The target is Immunity protein 35 from Kordia, possibly a single domain of it.

Target sequence: MLTDKEMLEIAKKYLKKMEEEKAQELGQETFNELMIHKTVEKPLGNVYYFCIKLFYETLDHKYRINATPFLVEKERRRVLHFGTHYDSDQQYEDYKNGDYVTSLHSFWYLDEDRYSHK

Starting nanobody, numbered sequentially along the chain: EVQLVESGGGLVQPGGSLRLSCAASGVTSSINGMGWFRQAPGKGREFVATHSRSDYEERTNYADSVKGRFTISRDNAGNSVYLQMNSLRAEDTAVYYCLFVDLDGSRGGRFYDYWGQGTQVTVSS

Predicted starting complex, target first:
Amino acid sequence: MLTDKEMLEIAKKYLKKMEEEKAQELGQETFNELMIHKTVEKPLGNVYYFCIKLFYETLDHKYRINATPFLVEKERRRVLHFGTHYDSDQQYEDYKNGDYVTSLHSFWYLDEDRYSHK
Amino acid sequence: EVQLVESGGGLVQPGGSLRLSCAASGVTSSINGMGWFRQAPGKGREFVATHSRSDYEERTNYADSVKGRFTISRDNAGNSVYLQMNSLRAEDTAVYYCLFVDLDGSRGGRFYDYWGQGTQVTVSS
Repeated sequence: MLTDKEMLEIAKKYLKKMEEEKAQELGQETFNELMIHKTVEKPLGNVYYFCIKLFYETLDHKYRINATPFLVEKERRRVLHFGTHYDSDQQYEDYKNGDYVTSLHSFWYLDEDRYSHK
Repeated sequence: EVQLVESGGGLVQPGGSLRLSCAASGVTSSINGMGWFRQAPGKGREFVATHSRSDYEERTNYADSVKGRFTISRDNAGNSVYLQMNSLRAEDTAVYYCLFVDLDGSRGGRFYDYWGQGTQVTVSS
């Protein structure tokens, strides 16, 4: 079982992974720094909410992104990144109950740096 | 739904002071940002000062043009935000808008913005 500290460190590594991927997608050397601004403890692990740090600092729309939250599970070193189509609390409950539909990029495995649908 | 009521604008001489107030109602989350933007005639809306709060920290930030002259604050409940404006200059003349951003993010990670109606600040001899 991962501690809150261990889950947070995974979450921070995932933020850095996303910054790198976004920079590459945009054809840029860097992307804006991300930060975690909200954490929700759940039975399966912690759900992390994030934004661009400069958006948090300035509330300026030019730093706004469509950032869905992600789960770091207590029992696995992986991230489940929720989708945009409906409420994230309901997506968590669907996942817990075995009803969540995943995509090829839903899970990120920290140790392999690999995306997977399972 | 969040609603914002602004007050405190007016006409003031260069070097003078004003205090703007913005009261938010209908606030449902303690994770939010509030602040002030301004728009001079013929220009875009620009950042002035913000106060954001989250599970991890509270943060204030200022535009370079107002640092040391303006101070943002919030009441203890966090539903009102104030802008103390000192050493006012002609270039501070603008309509000042209060902004509230719900930073909760529960609905698909979306942040919801609410704007006040604006209050005129005029700095003139």

All structures and outcomes here are computed predictions, and none has been measured in a laboratory.

## Mutant 1: V101L

With V101L, the modelled interface deteriorates sharply relative to the parent, the best design so far. The binder's Val101, in CDR3, packs against target Phe55 and Leu59, whereas the mutant cannot be placed with confidence. This hydrophobic patch may lack room for the longer leucine, and valine stays.

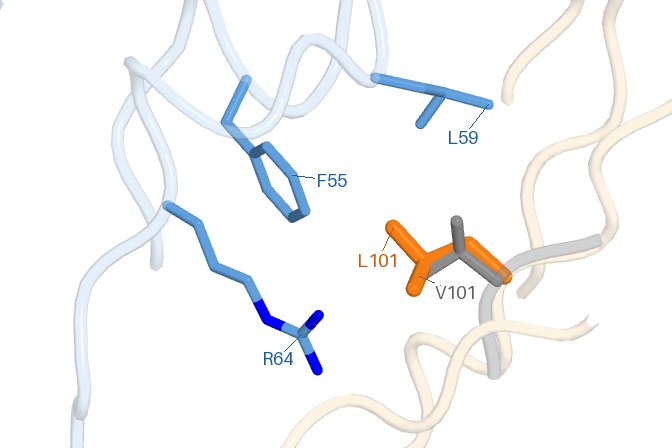
V101L beside target Phe55, Leu59 and Arg64, with the old side chain gray, the new one orange and the target's residues blue. Dashes in these pictures mark polar contacts in a single prediction; the text counts only contacts that most of the models share.

## Mutant 2: E57D

E57D, in CDR2, is expected to enhance affinity and becomes the parent. The binder's Glu57 rests against target Tyr56 and hydrogen-bonds to it through the backbone. Aspartate keeps that bond and adds one from its side chain, probably because the shorter arm positions the carboxylate better. Binder Leu103 also gains contact with target Phe55.

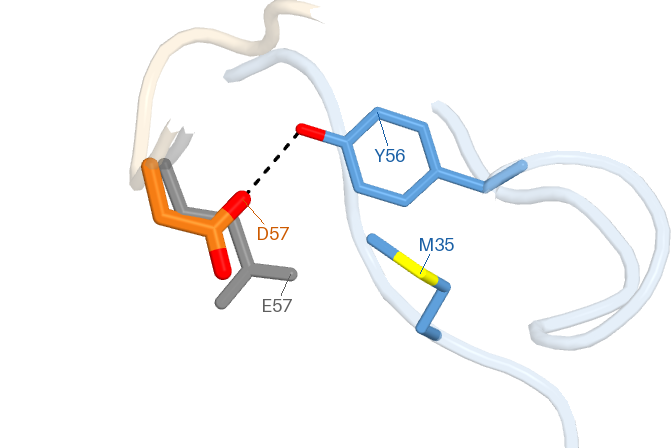
E57D with target Met35 and Tyr56.

## Mutant 3: D55E

D55E is expected to reduce affinity greatly and is dropped. The binder's Asp55 lies along a target strand, hydrogen-bonding to the backbone of His37 and Thr39 and touching Lys38. Glutamate yields no reliable pose, which suggests that matching the charge is insufficient and reach matters.

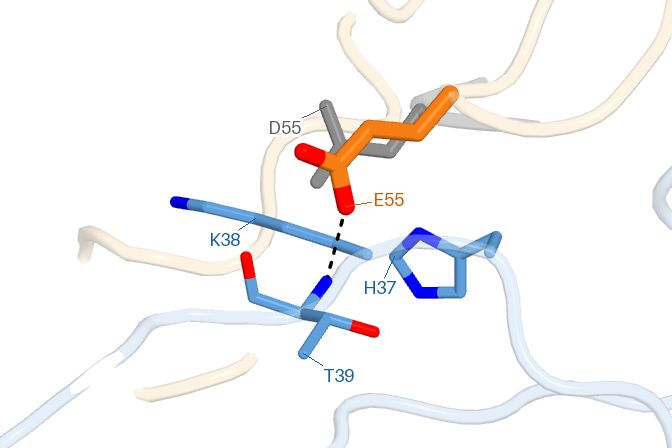
D55E with target His37, Lys38 and Thr39.

## Mutant 4: D55S and G108D

When D55S and G108D are combined, the modelled interface improves, and both are carried forward. Ser55 reproduces the aspartate's contacts, so a charge seems unnecessary there. Position 108, in CDR3, remains peripheral, brushing target Thr68. Nearby, binder Ser106 gains packing on target Tyr49 and a backbone bond to Ser88, while binder Gly109 bonds to the backbone of target Ala67. Neither mutation can be credited alone.

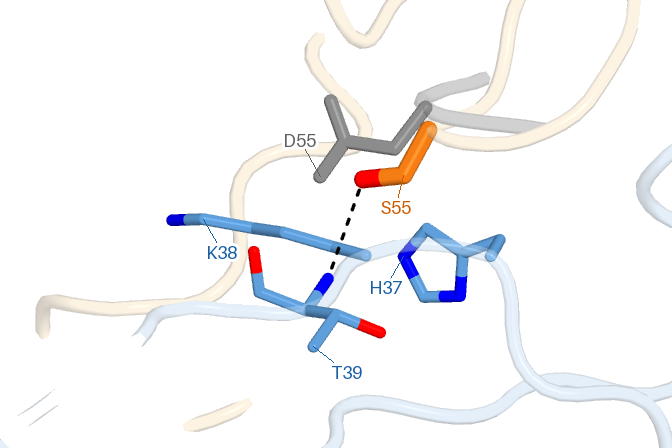
D55S with target His37, Lys38 and Thr39.

## Mutant 5: R53P and Y56L

The CDR2 pair R53P and Y56L makes the modelled interface deteriorate badly and is discarded. Pro53 packs on target Tyr56, which arginine only grazed. The binder's own Tyr56, however, had packed on target Leu8 and Ile36 and hydrogen-bonded to Thr39, and leucine finds no lasting partner. The pose shifts, and binder Ser52 loses contacts with target Tyr56.

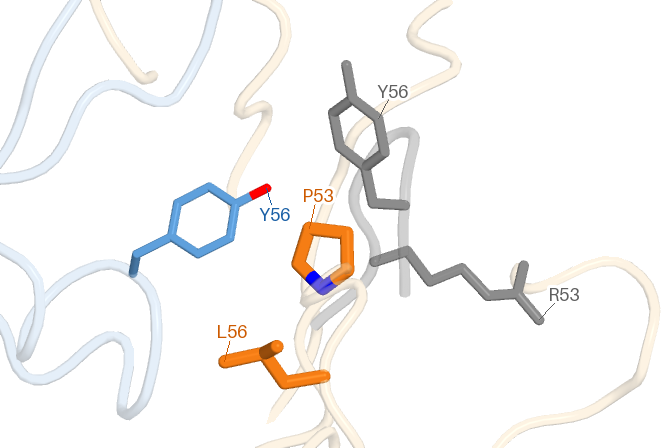
Y56L and R53P near target Tyr56, with the old binder laid onto the new pose.

## Mutant 6: D104T and R110K

Together, D104T and R110K in CDR3 are expected to reduce affinity, so the parent stands. The binder's Asp104 forms a salt bridge with target Lys38, which neutral threonine hardly reaches. Position 110 skims target Asn66 with either side chain, making the lost charge pair the likelier cause.

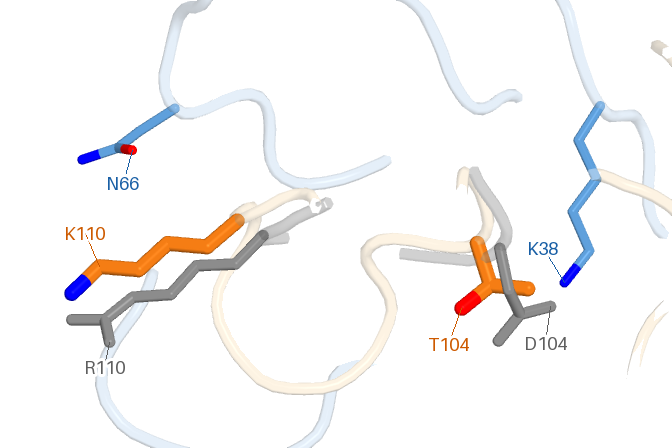
D104T and R110K with target Lys38 and Asn66.

## Mutant 7: D104N and G109A

A steep deterioration of the modelled interface follows D104N and G109A, and neither is kept. Asn104 hydrogen-bonds to target Lys38 but cannot form the salt bridge. Ala109 loses glycine's backbone bond to target Ala67, and binder Ser106 gives up contacts with target Tyr49 and Ser88. The loop may need the charge, glycine's flexibility, or both.

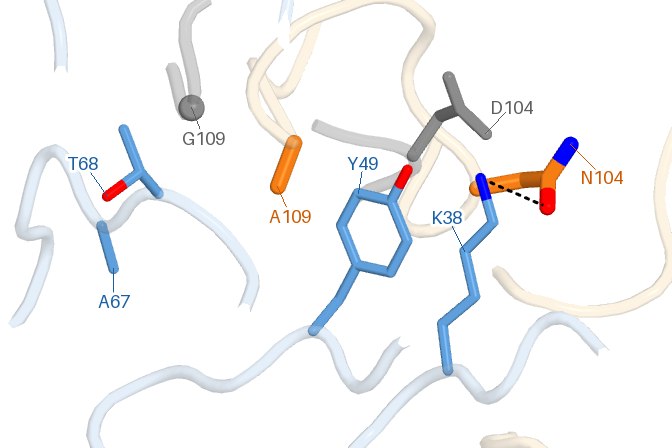
G109A and D104N with target Lys38, Tyr49, Ala67 and Thr68.

## Mutant 8: R53F

R53F is expected to reduce affinity substantially and is set aside. Phenylalanine, like arginine, makes only glancing contact with target Tyr56, so direct contacts do not explain the result. The effect may be indirect: although some packing is gained elsewhere, binder Ile31 and Ser55 lose target Lys38, and binder Val101 loses target Leu59.

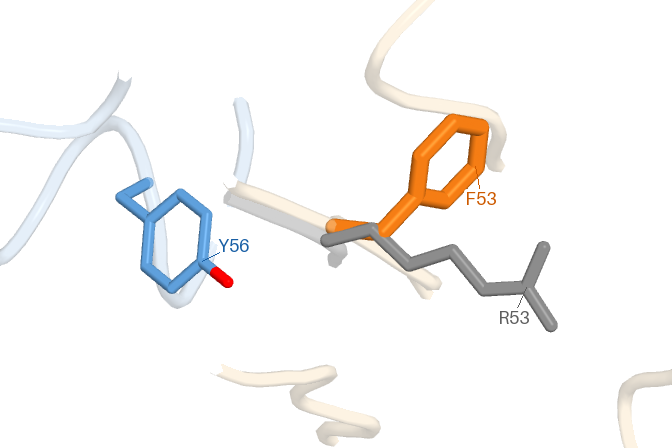
R53F beside target Tyr56.

## Mutant 9: S52V and S106L

With S52V and S106L, the modelled interface deteriorates severely, leaving the parent in place. Val52 still packs on target Tyr56 but lacks both of serine's hydrogen bonds to it. Leu106 touches target His37 and Tyr49 but loses the backbone bond to Ser88. Binder Ser55 also loses its bond to target His37. Nonpolar contact seems a poor substitute for these bonds.

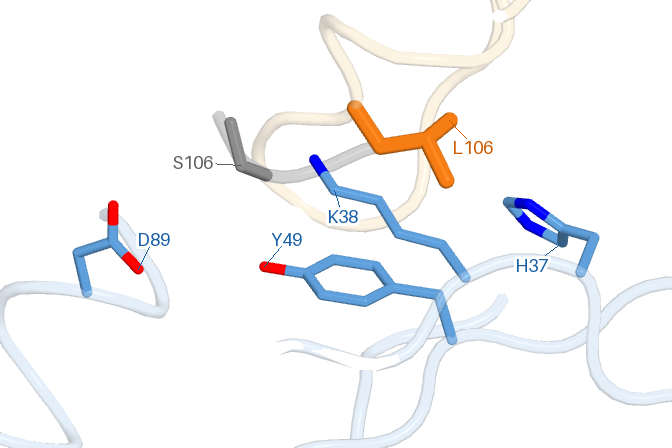
S106L with target His37, Lys38, Tyr49 and Asp89.

## Mutant 10: S55N and D104G

S55N with D104G is expected to reduce affinity markedly, and both are rejected. Asn55 keeps the bond to target Thr39 but loses the backbone pairing with His37. Gly104 offers target Lys38 only a backbone hydrogen bond in place of the salt bridge. A new charge pair between binder Arg107 and target Asp87 apparently cannot compensate.

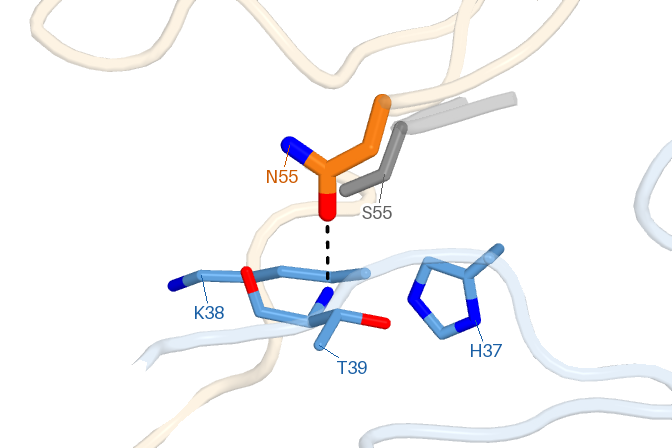
S55N with target His37, Lys38 and Thr39.

## Mutant 11: S52T

The modelled interface deteriorates with S52T, so serine stays. Threonine retains a hydrogen bond to the backbone of target Tyr56 and adds packing on Leu59, but the bond from its own backbone to Tyr56 disappears. Valine lost that bond too, suggesting that a branched side chain disturbs the close fit.

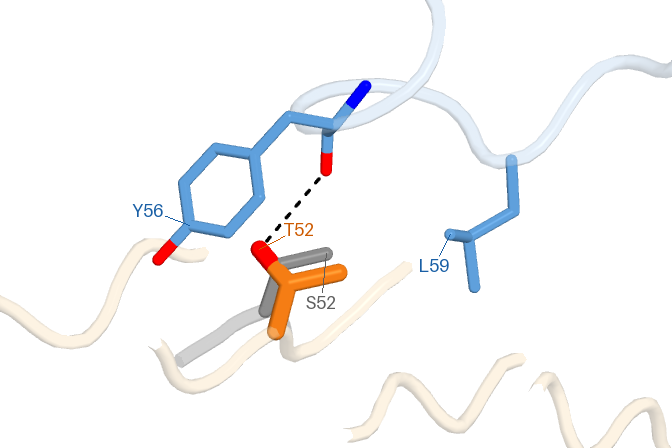
S52T with target Tyr56 and Leu59.

## Mutant 12: S106D

S106D is expected to reduce affinity and is not retained. Aspartate gains a salt bridge to target Lys38 and a hydrogen bond to Tyr49, but sits near the like charge of target Asp89. Serine's backbone bond to target Ser88 goes, as does that from binder Gly109 to target Ala67. As with leucine, a larger residue may unseat the loop.

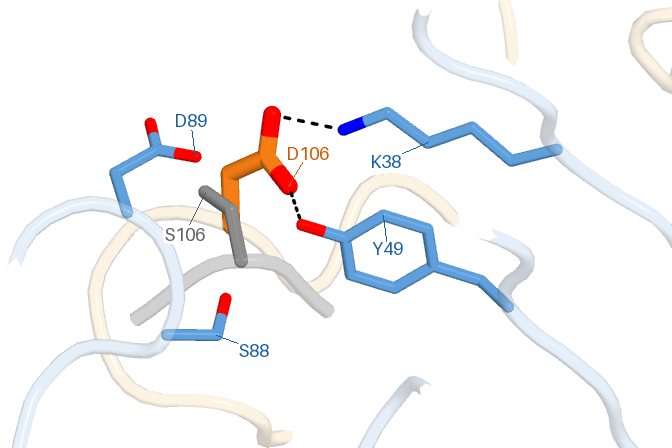
S106D with target Lys38, Tyr49, Ser88 and Asp89.

## Mutant 13: Y56M and G105M

Introducing Y56M and G105M causes a large deterioration of the modelled interface, and the parent is unchanged. Met56 keeps contact with target Ile36 but loses Leu8 and, lacking a hydroxyl, the bond to Thr39. Met105, like glycine, scarcely meets target Tyr49, while neighbouring binder Ser106 loses its backbone bond to target Ser88. Either mutation could contribute.

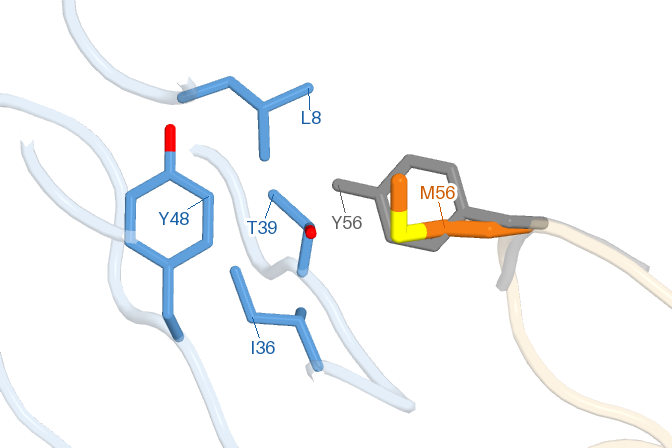
Y56M with target Leu8, Ile36, Thr39 and Tyr48.

## Mutant 14: D57F

For D57F, affinity is expected to fall steeply, and aspartate remains. The binder's Asp57 makes two hydrogen bonds to target Tyr56, while the mutant has no dependable pose. A bulky ring that cannot replace the carboxylate's bond probably suits this polar contact poorly.

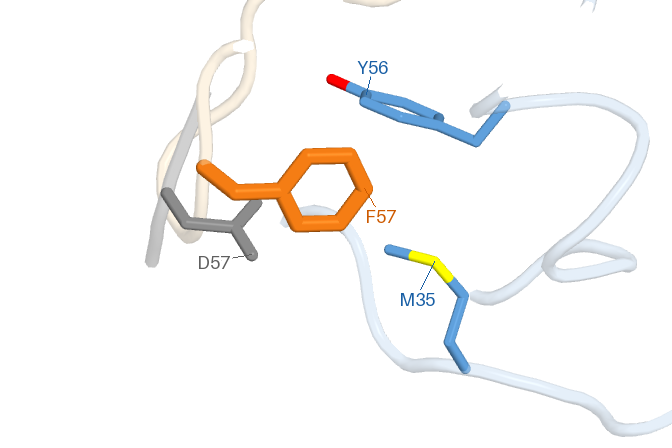
D57F with target Met35 and Tyr56.

## Mutant 15: R59P and D108Y

Under R59P and D108Y, the modelled interface deteriorates drastically, and both are abandoned. The binder's Arg59 packs on target Tyr56 and forms a salt bridge with target Glu57, whereas binder Asp108 only skirts target Thr68. No credible pose emerges. Proline may distort CDR2, although the tyrosine's effect cannot be separated.

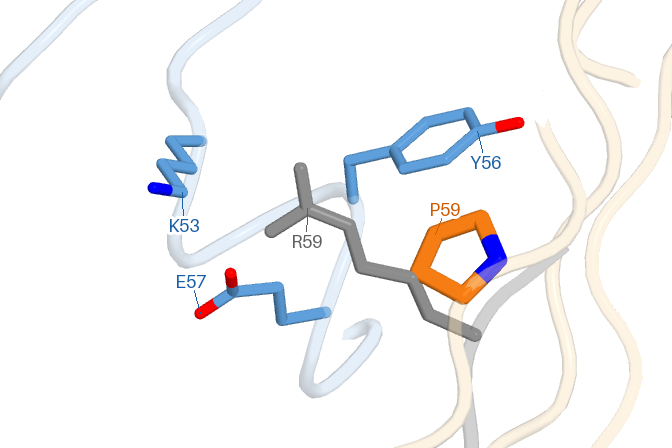
R59P with target Lys53, Tyr56 and Glu57.

## Mutant 16: S54T and R107I

S54T plus R107I is expected to reduce affinity heavily and goes no further. The binder's Ser54 fits against target His37 and Tyr56, hydrogen-bonding to the latter, while Arg107 lightly touches target Tyr86, Asp87 and Ser88. The mutant's placement is uncertain. Threonine's extra methyl may crowd the site, but isoleucine could share responsibility.

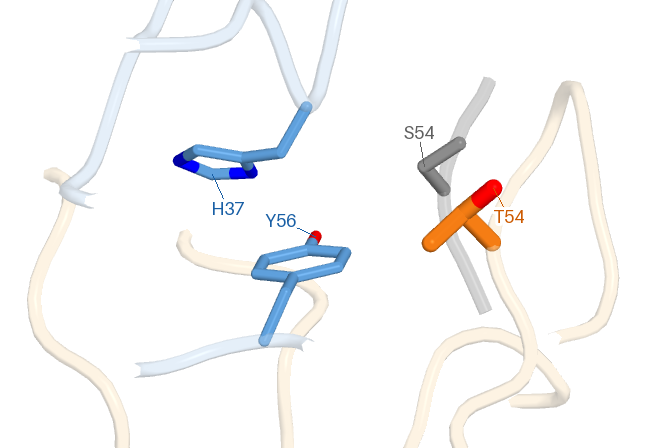
S54T with target His37 and Tyr56.

## Mutant 17: Y56K

Y56K makes the modelled interface deteriorate sharply, so tyrosine is retained. Lysine gives no trustworthy pose, perhaps because it brings a charge toward the nonpolar target Leu8 and Ile36. Like leucine and methionine, it lacks the combination of ring and hydroxyl that packs there and bonds to target Thr39.

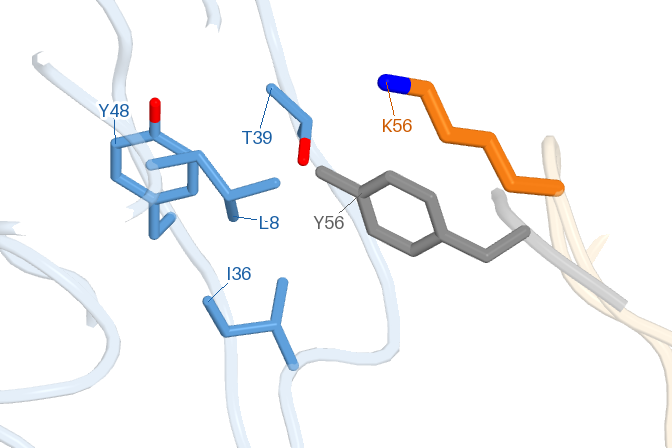
Y56K with target Leu8, Ile36, Thr39 and Tyr48.

## Mutant 18: R59K and D113E

R59K and D113E are together expected to enhance affinity, and both are adopted. Lys59 packs on target Tyr56 and Glu57, giving up arginine's salt bridge but also its unfavorable proximity to target Lys53. In CDR3, the longer Glu113 keeps the salt bridge to target Arg64, hydrogen-bonds to His61 and packs on both. Binder Phe111 gains packing on target Arg64 and Ala67. Each mutation's share is unresolved.

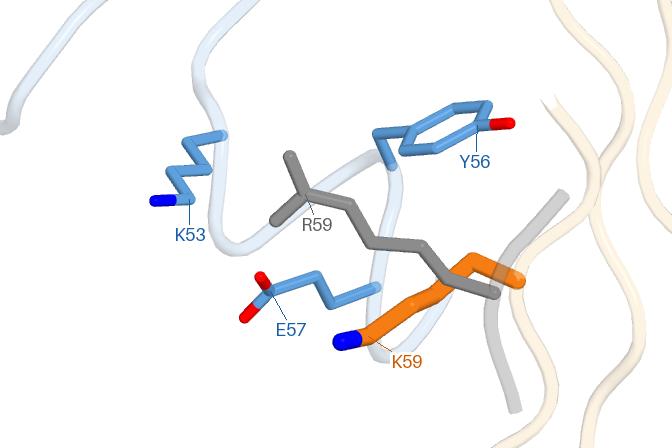
R59K with target Lys53, Tyr56 and Glu57.

## The resulting design

The best design carries D55S, E57D, R59K, G108D and D113E. Its interface is confidently modelled and greatly improved over the start.

Final sequence: EVQLVESGGGLVQPGGSLRLSCAASGVTSSINGMGWFRQAPGKGREFVATHSRSSYDEKTNYADSVKGRFTISRDNAGNSVYLQMNSLRAEDTAVYYCLFVDLDGSRDGRFYEYWGQGTQVTVSS

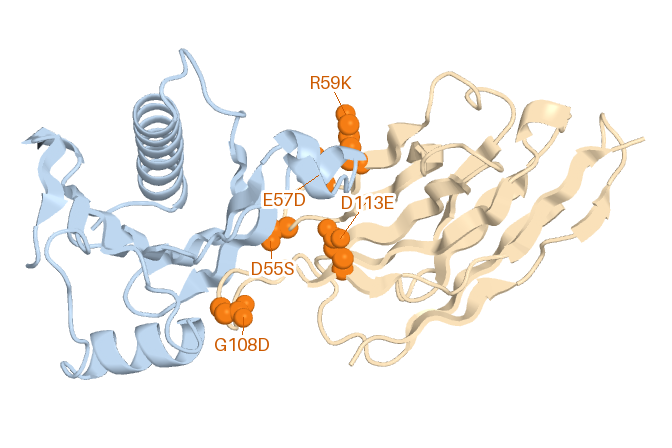
The whole final complex, with the target pale blue, the binder pale orange and side chains that differ from the start as orange spheres.

## What the target wants

In CDR2, the predictions favor compact hydrogen-bonding residues: Ser52, Ser54 and Asp57 around target Tyr56, and Ser55 along the target strand from His37 to Thr39. Binder position 56 is best served by tyrosine, which meets target Ile36 and Thr39.

In CDR3, they favor Val101, Leu103 and Phe111 as nonpolar partners for target Phe55, with acids at 104 and 113 facing target Lys38 and Arg64. Small Ser106 and Gly109 support backbone bonds to target Ser88 and Ala67. Support for Ser54, Ser55, Asp104, Gly109 and Glu113 comes from paired mutations, and Leu103 and Phe111 are inferred from contacts alone.

The predictions disfavor extra bulk at binder positions 52, 57, 101 and 106, glutamate at 55, and replacing Arg53 or Tyr56. A new salt bridge or added packing appears to be a poor trade when it costs backbone hydrogen bonds.